Editing a nanobody against a Methylobacterium DUF6894 protein

The target is a DUF6894 domain-containing protein from Methylobacterium: MCHTPCYLTDTDDGRIFVPGNPVSGFDCPRKARAAADRALGSMTTEVLPGGERHVLRAIVRDEADQVIYEAAVTFAGEWKIPIAA

The starting nanobody, numbered sequentially like the target: QVQLQESGGGLVQAGESLRLSCAASGGTLDNYVMGWFRQAPGKEREFVASINWSTGRSYAMDFVKGRFTISRDNSKNTLYLQMNSLKPEDTAVYYCAALDRSQGYSYRFEFAYWGQGTQVTVSS

The two are predicted to dock like this:
Amino acid sequence: MCHTPCYLTDTDDGRIFVPGNPVSGFDCPRKARAAADRALGSMTTEVLPGGERHVLRAIVRDEADQVIYEAAVTFAGEWKIPIAA
Amino acid sequence: QVQLQESGGGLVQAGESLRLSCAASGGTLDNYVMGWFRQAPGKEREFVASINWSTGRSYAMDFVKGRFTISRDNSKNTLYLQMNSLKPEDTAVYYCAALDRSQGYSYRFEFAYWGQGTQVTVSS
Repeated sequence: MCHTPCYLTDTDDGRIFVPGNPVSGFDCPRKARAAADRALGSMTTEVLPGGERHVLRAIVRDEADQVIYEAAVTFAGEWKIPIAA
Repeated sequence: QVQLQESGGGLVQAGESLRLSCAASGGTLDNYVMGWFRQAPGKEREFVASINWSTGRSYAMDFVKGRFTISRDNSKNTLYLQMNSLKPEDTAVYYCAALDRSQGYSYRFEFAYWGQGTQVTVSS
């Protein structure tokens, strides 16, 4: 259980938004950032891009719902040959 | 091992409202993120809204924002979806689902428990 101060991480994989849960929260912003970065890294191995551009986000919030850290990974692919639609 | 049962679906005219319910049994929801999904005929299932059970923090996708509200009643162990200003495009089977967060965080956000679904049909 997370105690005050409690930092929560939301995740957004472009399809499903999952609000942070106090059970998985941290009482230290550096630990919360590290957890958010790890979650974002894991998402890149499991989430298929939704096209040639796709954004994954991890967002750390404090108890007042203020964003204190946000990280994102953007996939941007480009065909270098003609491809039929 | 949470078990979920949706209710409240039906046939309505465009512009009308419905409230869906999802009764949970077999355990507490304190460590769960609960969600609503929908699947229209011939389409893939899509995420609609989610709520953190213990805090009540919620999110709704832009295509329903301002029209649909997710909520819960802890005393009844029940999740709700209030659907206002319904459009024919909202016609689908609606499912409630549960994501267990008790094991810390994992990127893999698989909703492991699902209801049987309730049909919502919106006629023009």

Every structure and binding effect here is a computed prediction, not an experimental finding.

The first mutant is S50->W, in CDR2, where the serine hydrogen bonds to the backbone of target F17. Predicted binding is sharply diminished, and the mutant has no reliable placement on the target. Tryptophan removes the hydroxyl and probably cannot fit so close to the target's strand.

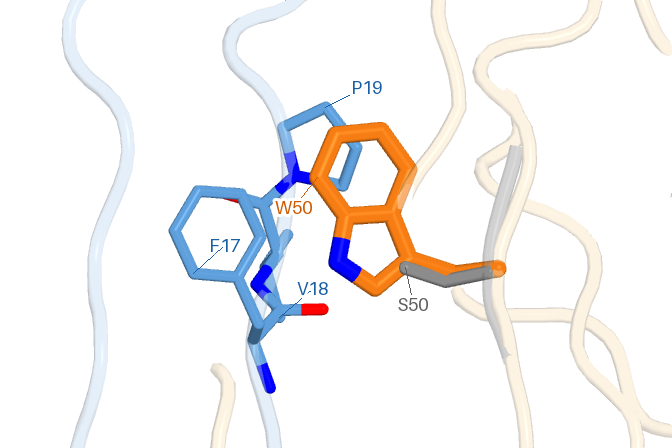
S50->W laid onto the baseline pose near target F17, V18 and P19, with the old side chain gray, the new one orange and target residues blue. Here and below, any dashes link polar atoms that lie close in one sampled model; the text follows the consensus of the predictions, so the two can differ.

E110->S changes a CDR3 glutamate that has no consistent contact with the target. In silico, affinity improves, and this mutant becomes the baseline. The serine makes no steady contact either, but its neighbors shift. Binder Y105 gains packing and a backbone hydrogen bond at target T9, and binder F109 reaches target A39, while binder Y107 stops packing against target S42, M43 and E46. The benefit is presumably indirect, perhaps through the shape of the loop.

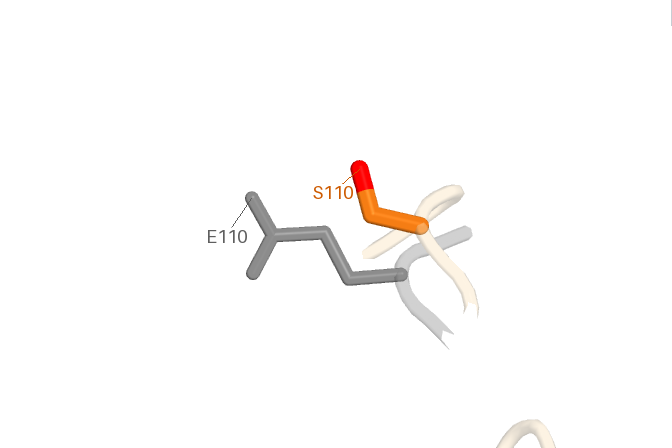
E110->S, with no target residue close enough to draw.

Next comes V33->I + N52->Y. In CDR1, V33 rests on target V18 and P19. In CDR2, N52 lies against target P19 and N21 and hydrogen bonds to the backbone of G20. Together, the edits greatly reduce predicted binding, leaving no dependable pose. Both add bulk beside the same target loop, so crowding is plausible, but neither can be blamed individually.

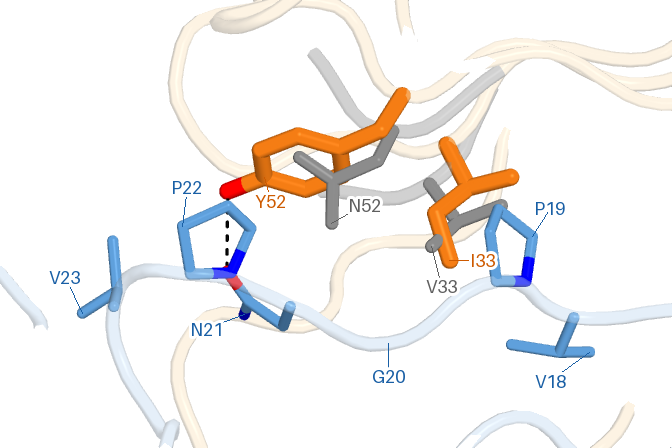
V33->I + N52->Y beside the target stretch from V18 to V23.

N52->F changes that same asparagine alone, replacing its amide with a nonpolar ring. Predicted binding stays put, and the baseline is unchanged. The ring lies against target N21 and P22, and binder R57 takes over hydrogen bonding to the backbone of target G20. Binder N31 and R101 lose their packing on target V23 and N21, and binder Y105 loses its bond to target T9. Gains and losses seem to cancel, so an aromatic ring can be accommodated here.

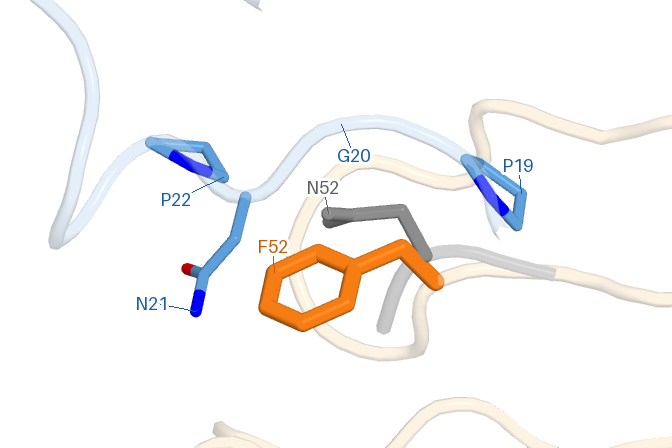
N52->F with target P19, G20, N21 and P22.

F109->P swaps out a CDR3 ring that touches target T11 and the helix residues A39, S42, M43 and E46. Modelled binding is preserved, which is not enough to replace the baseline. The proline sits against target V18 instead, binder R108 forms a salt bridge with target E46, and binder Y105 loses its hydrogen bond to target T9. The new contacts may make up for the missing ring.

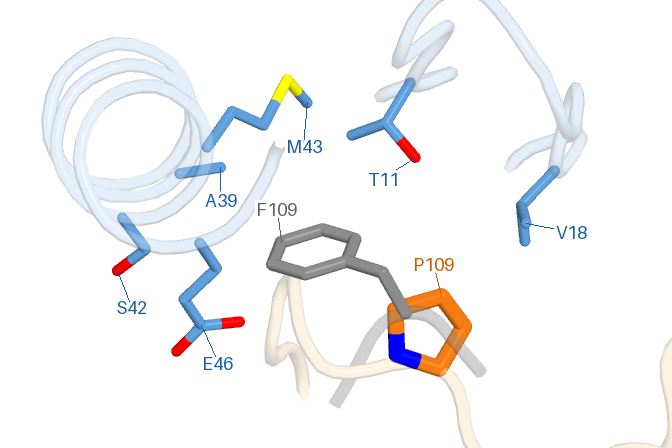
F109->P with target T11, V18, A39, S42, M43 and E46.

Y59->A trims a CDR2 tyrosine that leans on target F17. Computed affinity declines relative to the baseline, and the mutant's position on the target becomes uncertain. A methyl group cannot cover a phenylalanine as another ring can, so lost aromatic packing is the likely cause.

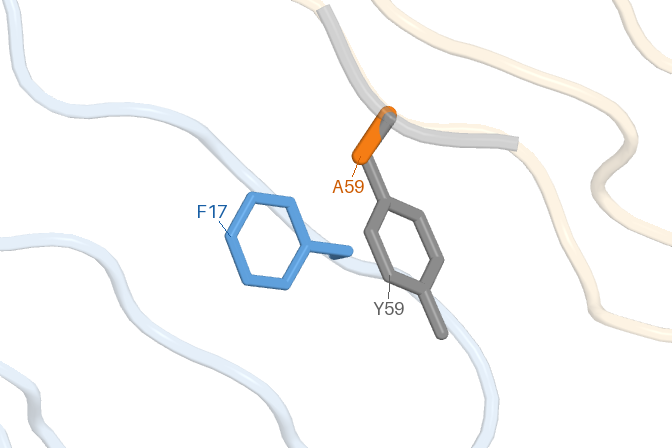
Y59->A beside target F17.

N52->R + R101->L pairs another replacement of the asparagine at target P19, G20 and N21 with an edit in CDR3. There, R101 lies against target N21, and its backbone hydrogen bonds to target S24. The predicted effect is a steep drop in binding, with no trustworthy pose. The target loop may be poorly suited to a long, charged residue at binder position 52, or may miss the arginine at 101. This mutant cannot separate the two.

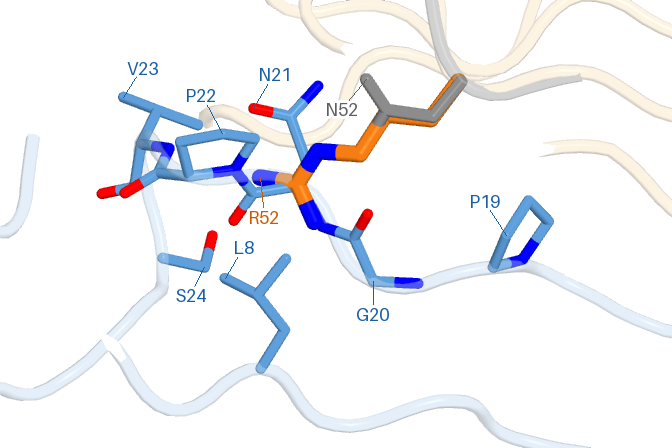
N52->R laid onto the baseline pose, with target L8 and P19 through S24.

In N52->L + Y105->Q, the asparagine changes along with a CDR3 tyrosine that contacts target T9, S24 and A39 and hydrogen bonds to the backbones of T9 and N21. Predicted binding goes down, so neither edit is kept. The leucine touches target P19, N21 and P22 but cannot bond to G20. The glutamine contacts target S24 and F26, bonding to the S24 backbone, and no longer covers T9 or A39. Binder F109 also loses target A39 and S42, and binder N31 loses target V23. A looser hold on the helix may matter, though either edit could be responsible.

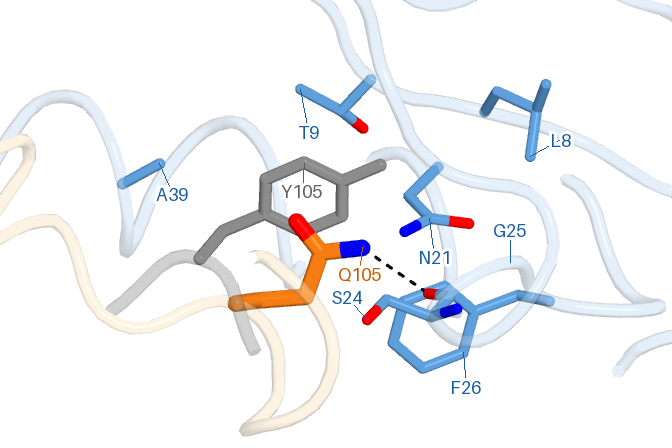
Y105->Q with target L8, T9, N21, S24, G25, F26 and A39.

Y107->H + F109->I alters two CDR3 aromatics. Y107 only grazes target E46, while F109 covers target T11, A39, S42, M43 and E46. Predicted binding is enhanced, and both edits enter the baseline. The histidine brushes target S42 and E46, the isoleucine settles on target V18, and binder F111 gains a contact with target I16. Binder N31 and N52 lose their packing on target V23 and P19, and binder Y105 loses its bond to target T9. Nonpolar packing on the target's strand may explain the gain, but the credit belongs to the pair.

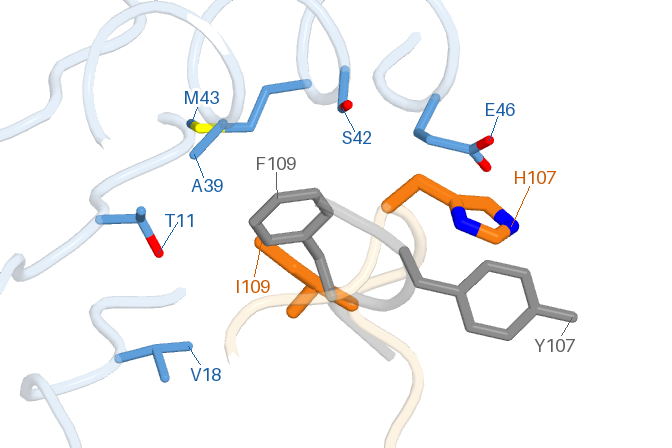
Y107->H + F109->I with target T11, V18, A39, S42, M43 and E46.

Y105->I revisits the CDR3 tyrosine, which in this baseline packs only against target A39. In silico, affinity improves, making this the new baseline. The isoleucine fits against target T9, A35 and A39, where strand meets helix. Target N21 also gains hydrogen bonds from binder N52 and the backbone of binder D30, and binder N31 returns to target V23. A compact, nonpolar side chain seems to suit the small alanines and may let the other loops seat better.

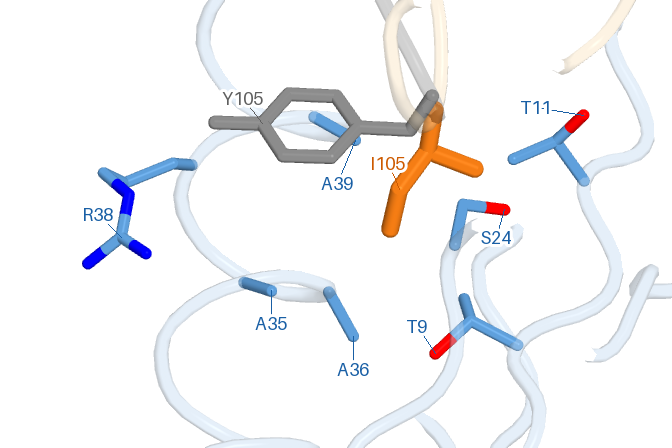
Y105->I with target T9, T11, S24, A35, A36, R38 and A39.

The next mutant is Y32->L + I109->Y. In CDR1, Y32 makes only glancing contact with target N21, while I109 now touches target D13, I16 and V18. Predicted binding is essentially unchanged, and the baseline stands. The leucine remains just as marginal. The tyrosine moves to the target helix, lying against S42, M43 and E46 and hydrogen bonding to S42 and the backbone of A39. Binder R57 gains contact with target R61, and binder H107 loses target S42 and E46. The added hydrogen bonds bring no net gain, although the edit at 32 could mask one.

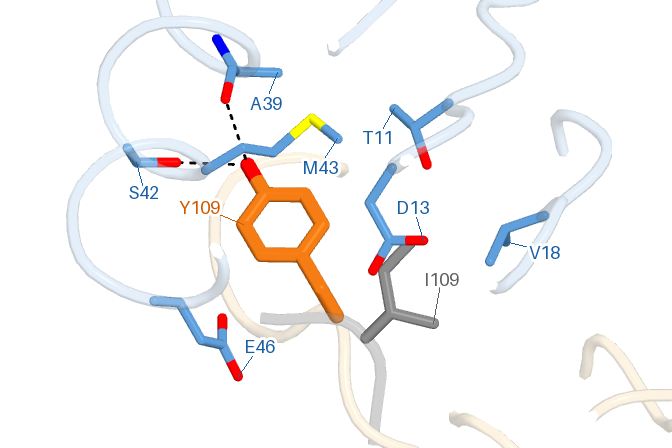
I109->Y with target T11, D13, V18, A39, S42, M43 and E46.

I109->F puts the original phenylalanine back, replacing the isoleucine that sits on target D13, I16 and V18. Predicted binding goes up, and the edit joins the baseline. The ring covers target S42, M43 and E46 without other contacts changing. Its flat, nonpolar face probably suits this part of the helix. Since the earlier pair that removed it also helped, the preference may depend on the surrounding CDR3 residues, or that earlier gain may have come from H107.

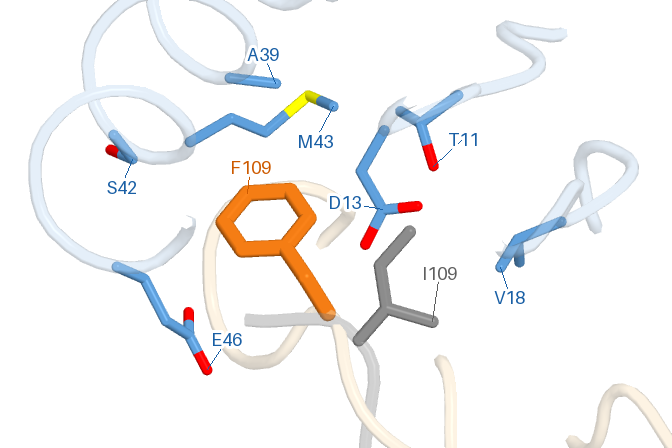
I109->F with target T11, D13, V18, A39, S42, M43 and E46.

V33->Y changes the CDR1 valine that nestles against target V18 and P19. Modelled binding is greatly diminished, and no convincing pose emerges. Valine probably fills the available space already. That would also fit the earlier loss with isoleucine here, though that mutant carried a second edit.

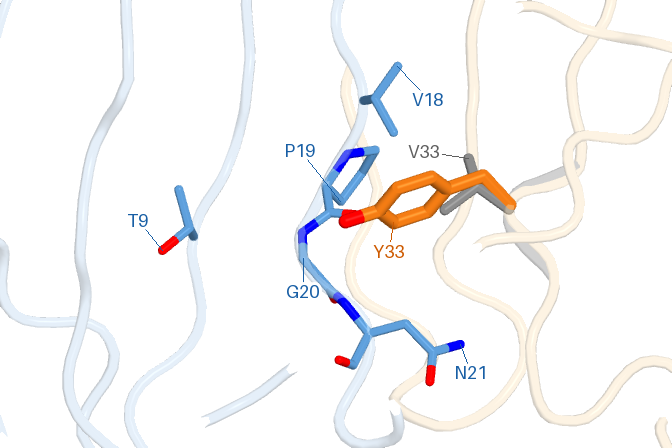
V33->Y laid onto the baseline pose, with target T9 and V18 through N21.

L99->R replaces a CDR3 leucine that also rests on target V18. Computed affinity falls far below the baseline, and the mutant cannot be placed with confidence. The likely problem is a long, charged side chain pressed against a nonpolar patch, where it would lose contact with water.

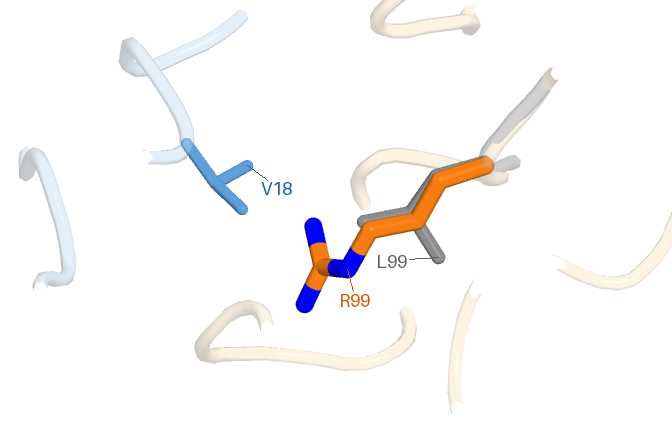
L99->R laid onto the baseline pose beside target V18.

S102->D changes a CDR3 serine that only skims target V23. The edit reduces predicted binding by a wide margin. The aspartate lightly touches target V23 and S24, but the larger changes are at target N21, which loses its hydrogen bonds to binder D30 and N52 and its packing with binder R101. A new backbone bond from binder N31 to target N21, and a contact between binder H107 and target T11, apparently do not compensate. A larger residue here may disturb how the loops meet N21.

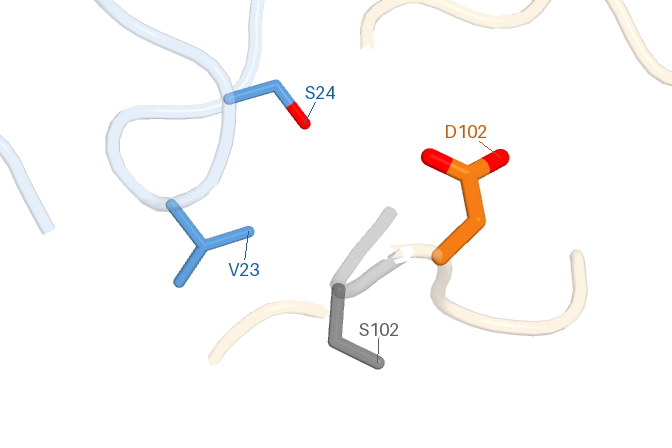
S102->D with target V23 and S24.

S102->I tries a branched, nonpolar residue in place of the same serine at the edge of target V23. Predicted binding goes down sharply, so the serine stays. The isoleucine just brushes target S24. Again, target N21 trades its bonds with binder D30 and N52 for one with the backbone of binder N31, and it also loses packing with N52. Similar damage from a charged and a nonpolar residue suggests that size or loop shape matters more than charge.

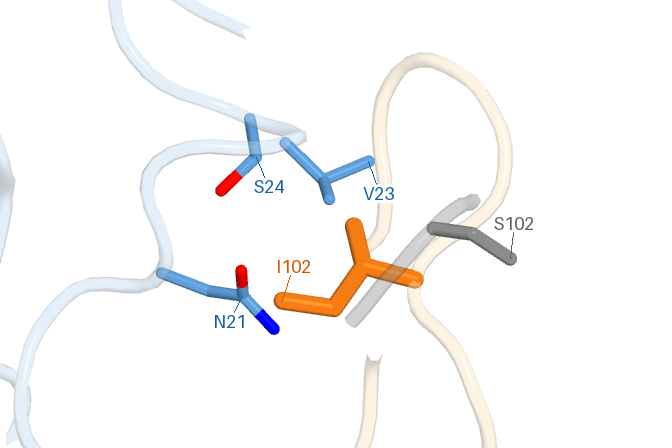
S102->I with target N21, V23 and S24.

The best design carries Y105->I + Y107->H + E110->S, with F109 restored. It is predicted to bind far better than the starting nanobody, and its interface is modelled with confidence.

Its sequence is: QVQLQESGGGLVQAGESLRLSCAASGGTLDNYVMGWFRQAPGKEREFVASINWSTGRSYAMDFVKGRFTISRDNSKNTLYLQMNSLKPEDTAVYYCAALDRSQGISHRFSFAYWGQGTQVTVSS

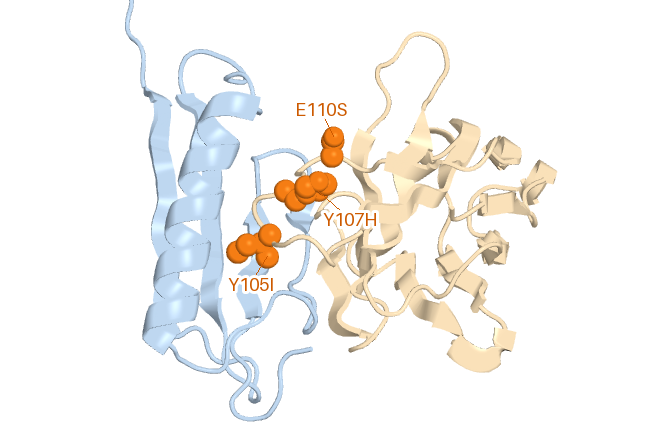
The final complex, with the target pale blue, the binder pale orange and side chains that differ from the start shown as orange spheres.

The predictions favor a binder that fits closely along the target's I16, F17 and V18 strand. Binder F37, F47 and F111 cover target I16, while an aromatic residue at binder position 59 packs against target F17 and a small serine at 50 bonds to its backbone. Over target V18, they favor modest nonpolar side chains, V33 and L99. In the adjoining target loop, G20 and N21 take hydrogen bonds from binder N52, though phenylalanine was tolerated there in an earlier baseline, and N21 also bonds to the backbone of binder D30. Binder R57 forms salt bridges with target D10 and D65, but no mutant tests it.

On the target helix, the predictions favor isoleucine at binder position 105, against the alanines, and phenylalanine at 109, against S42, M43 and E46. Serine is preferred to glutamate at binder position 110, and histidine at 107 is retained without having been tested alone. They disfavor bulky rings at binder positions 33 and 50, a charged arginine at 99, trimming the ring at 59, and enlarging S102, however little it appears to touch.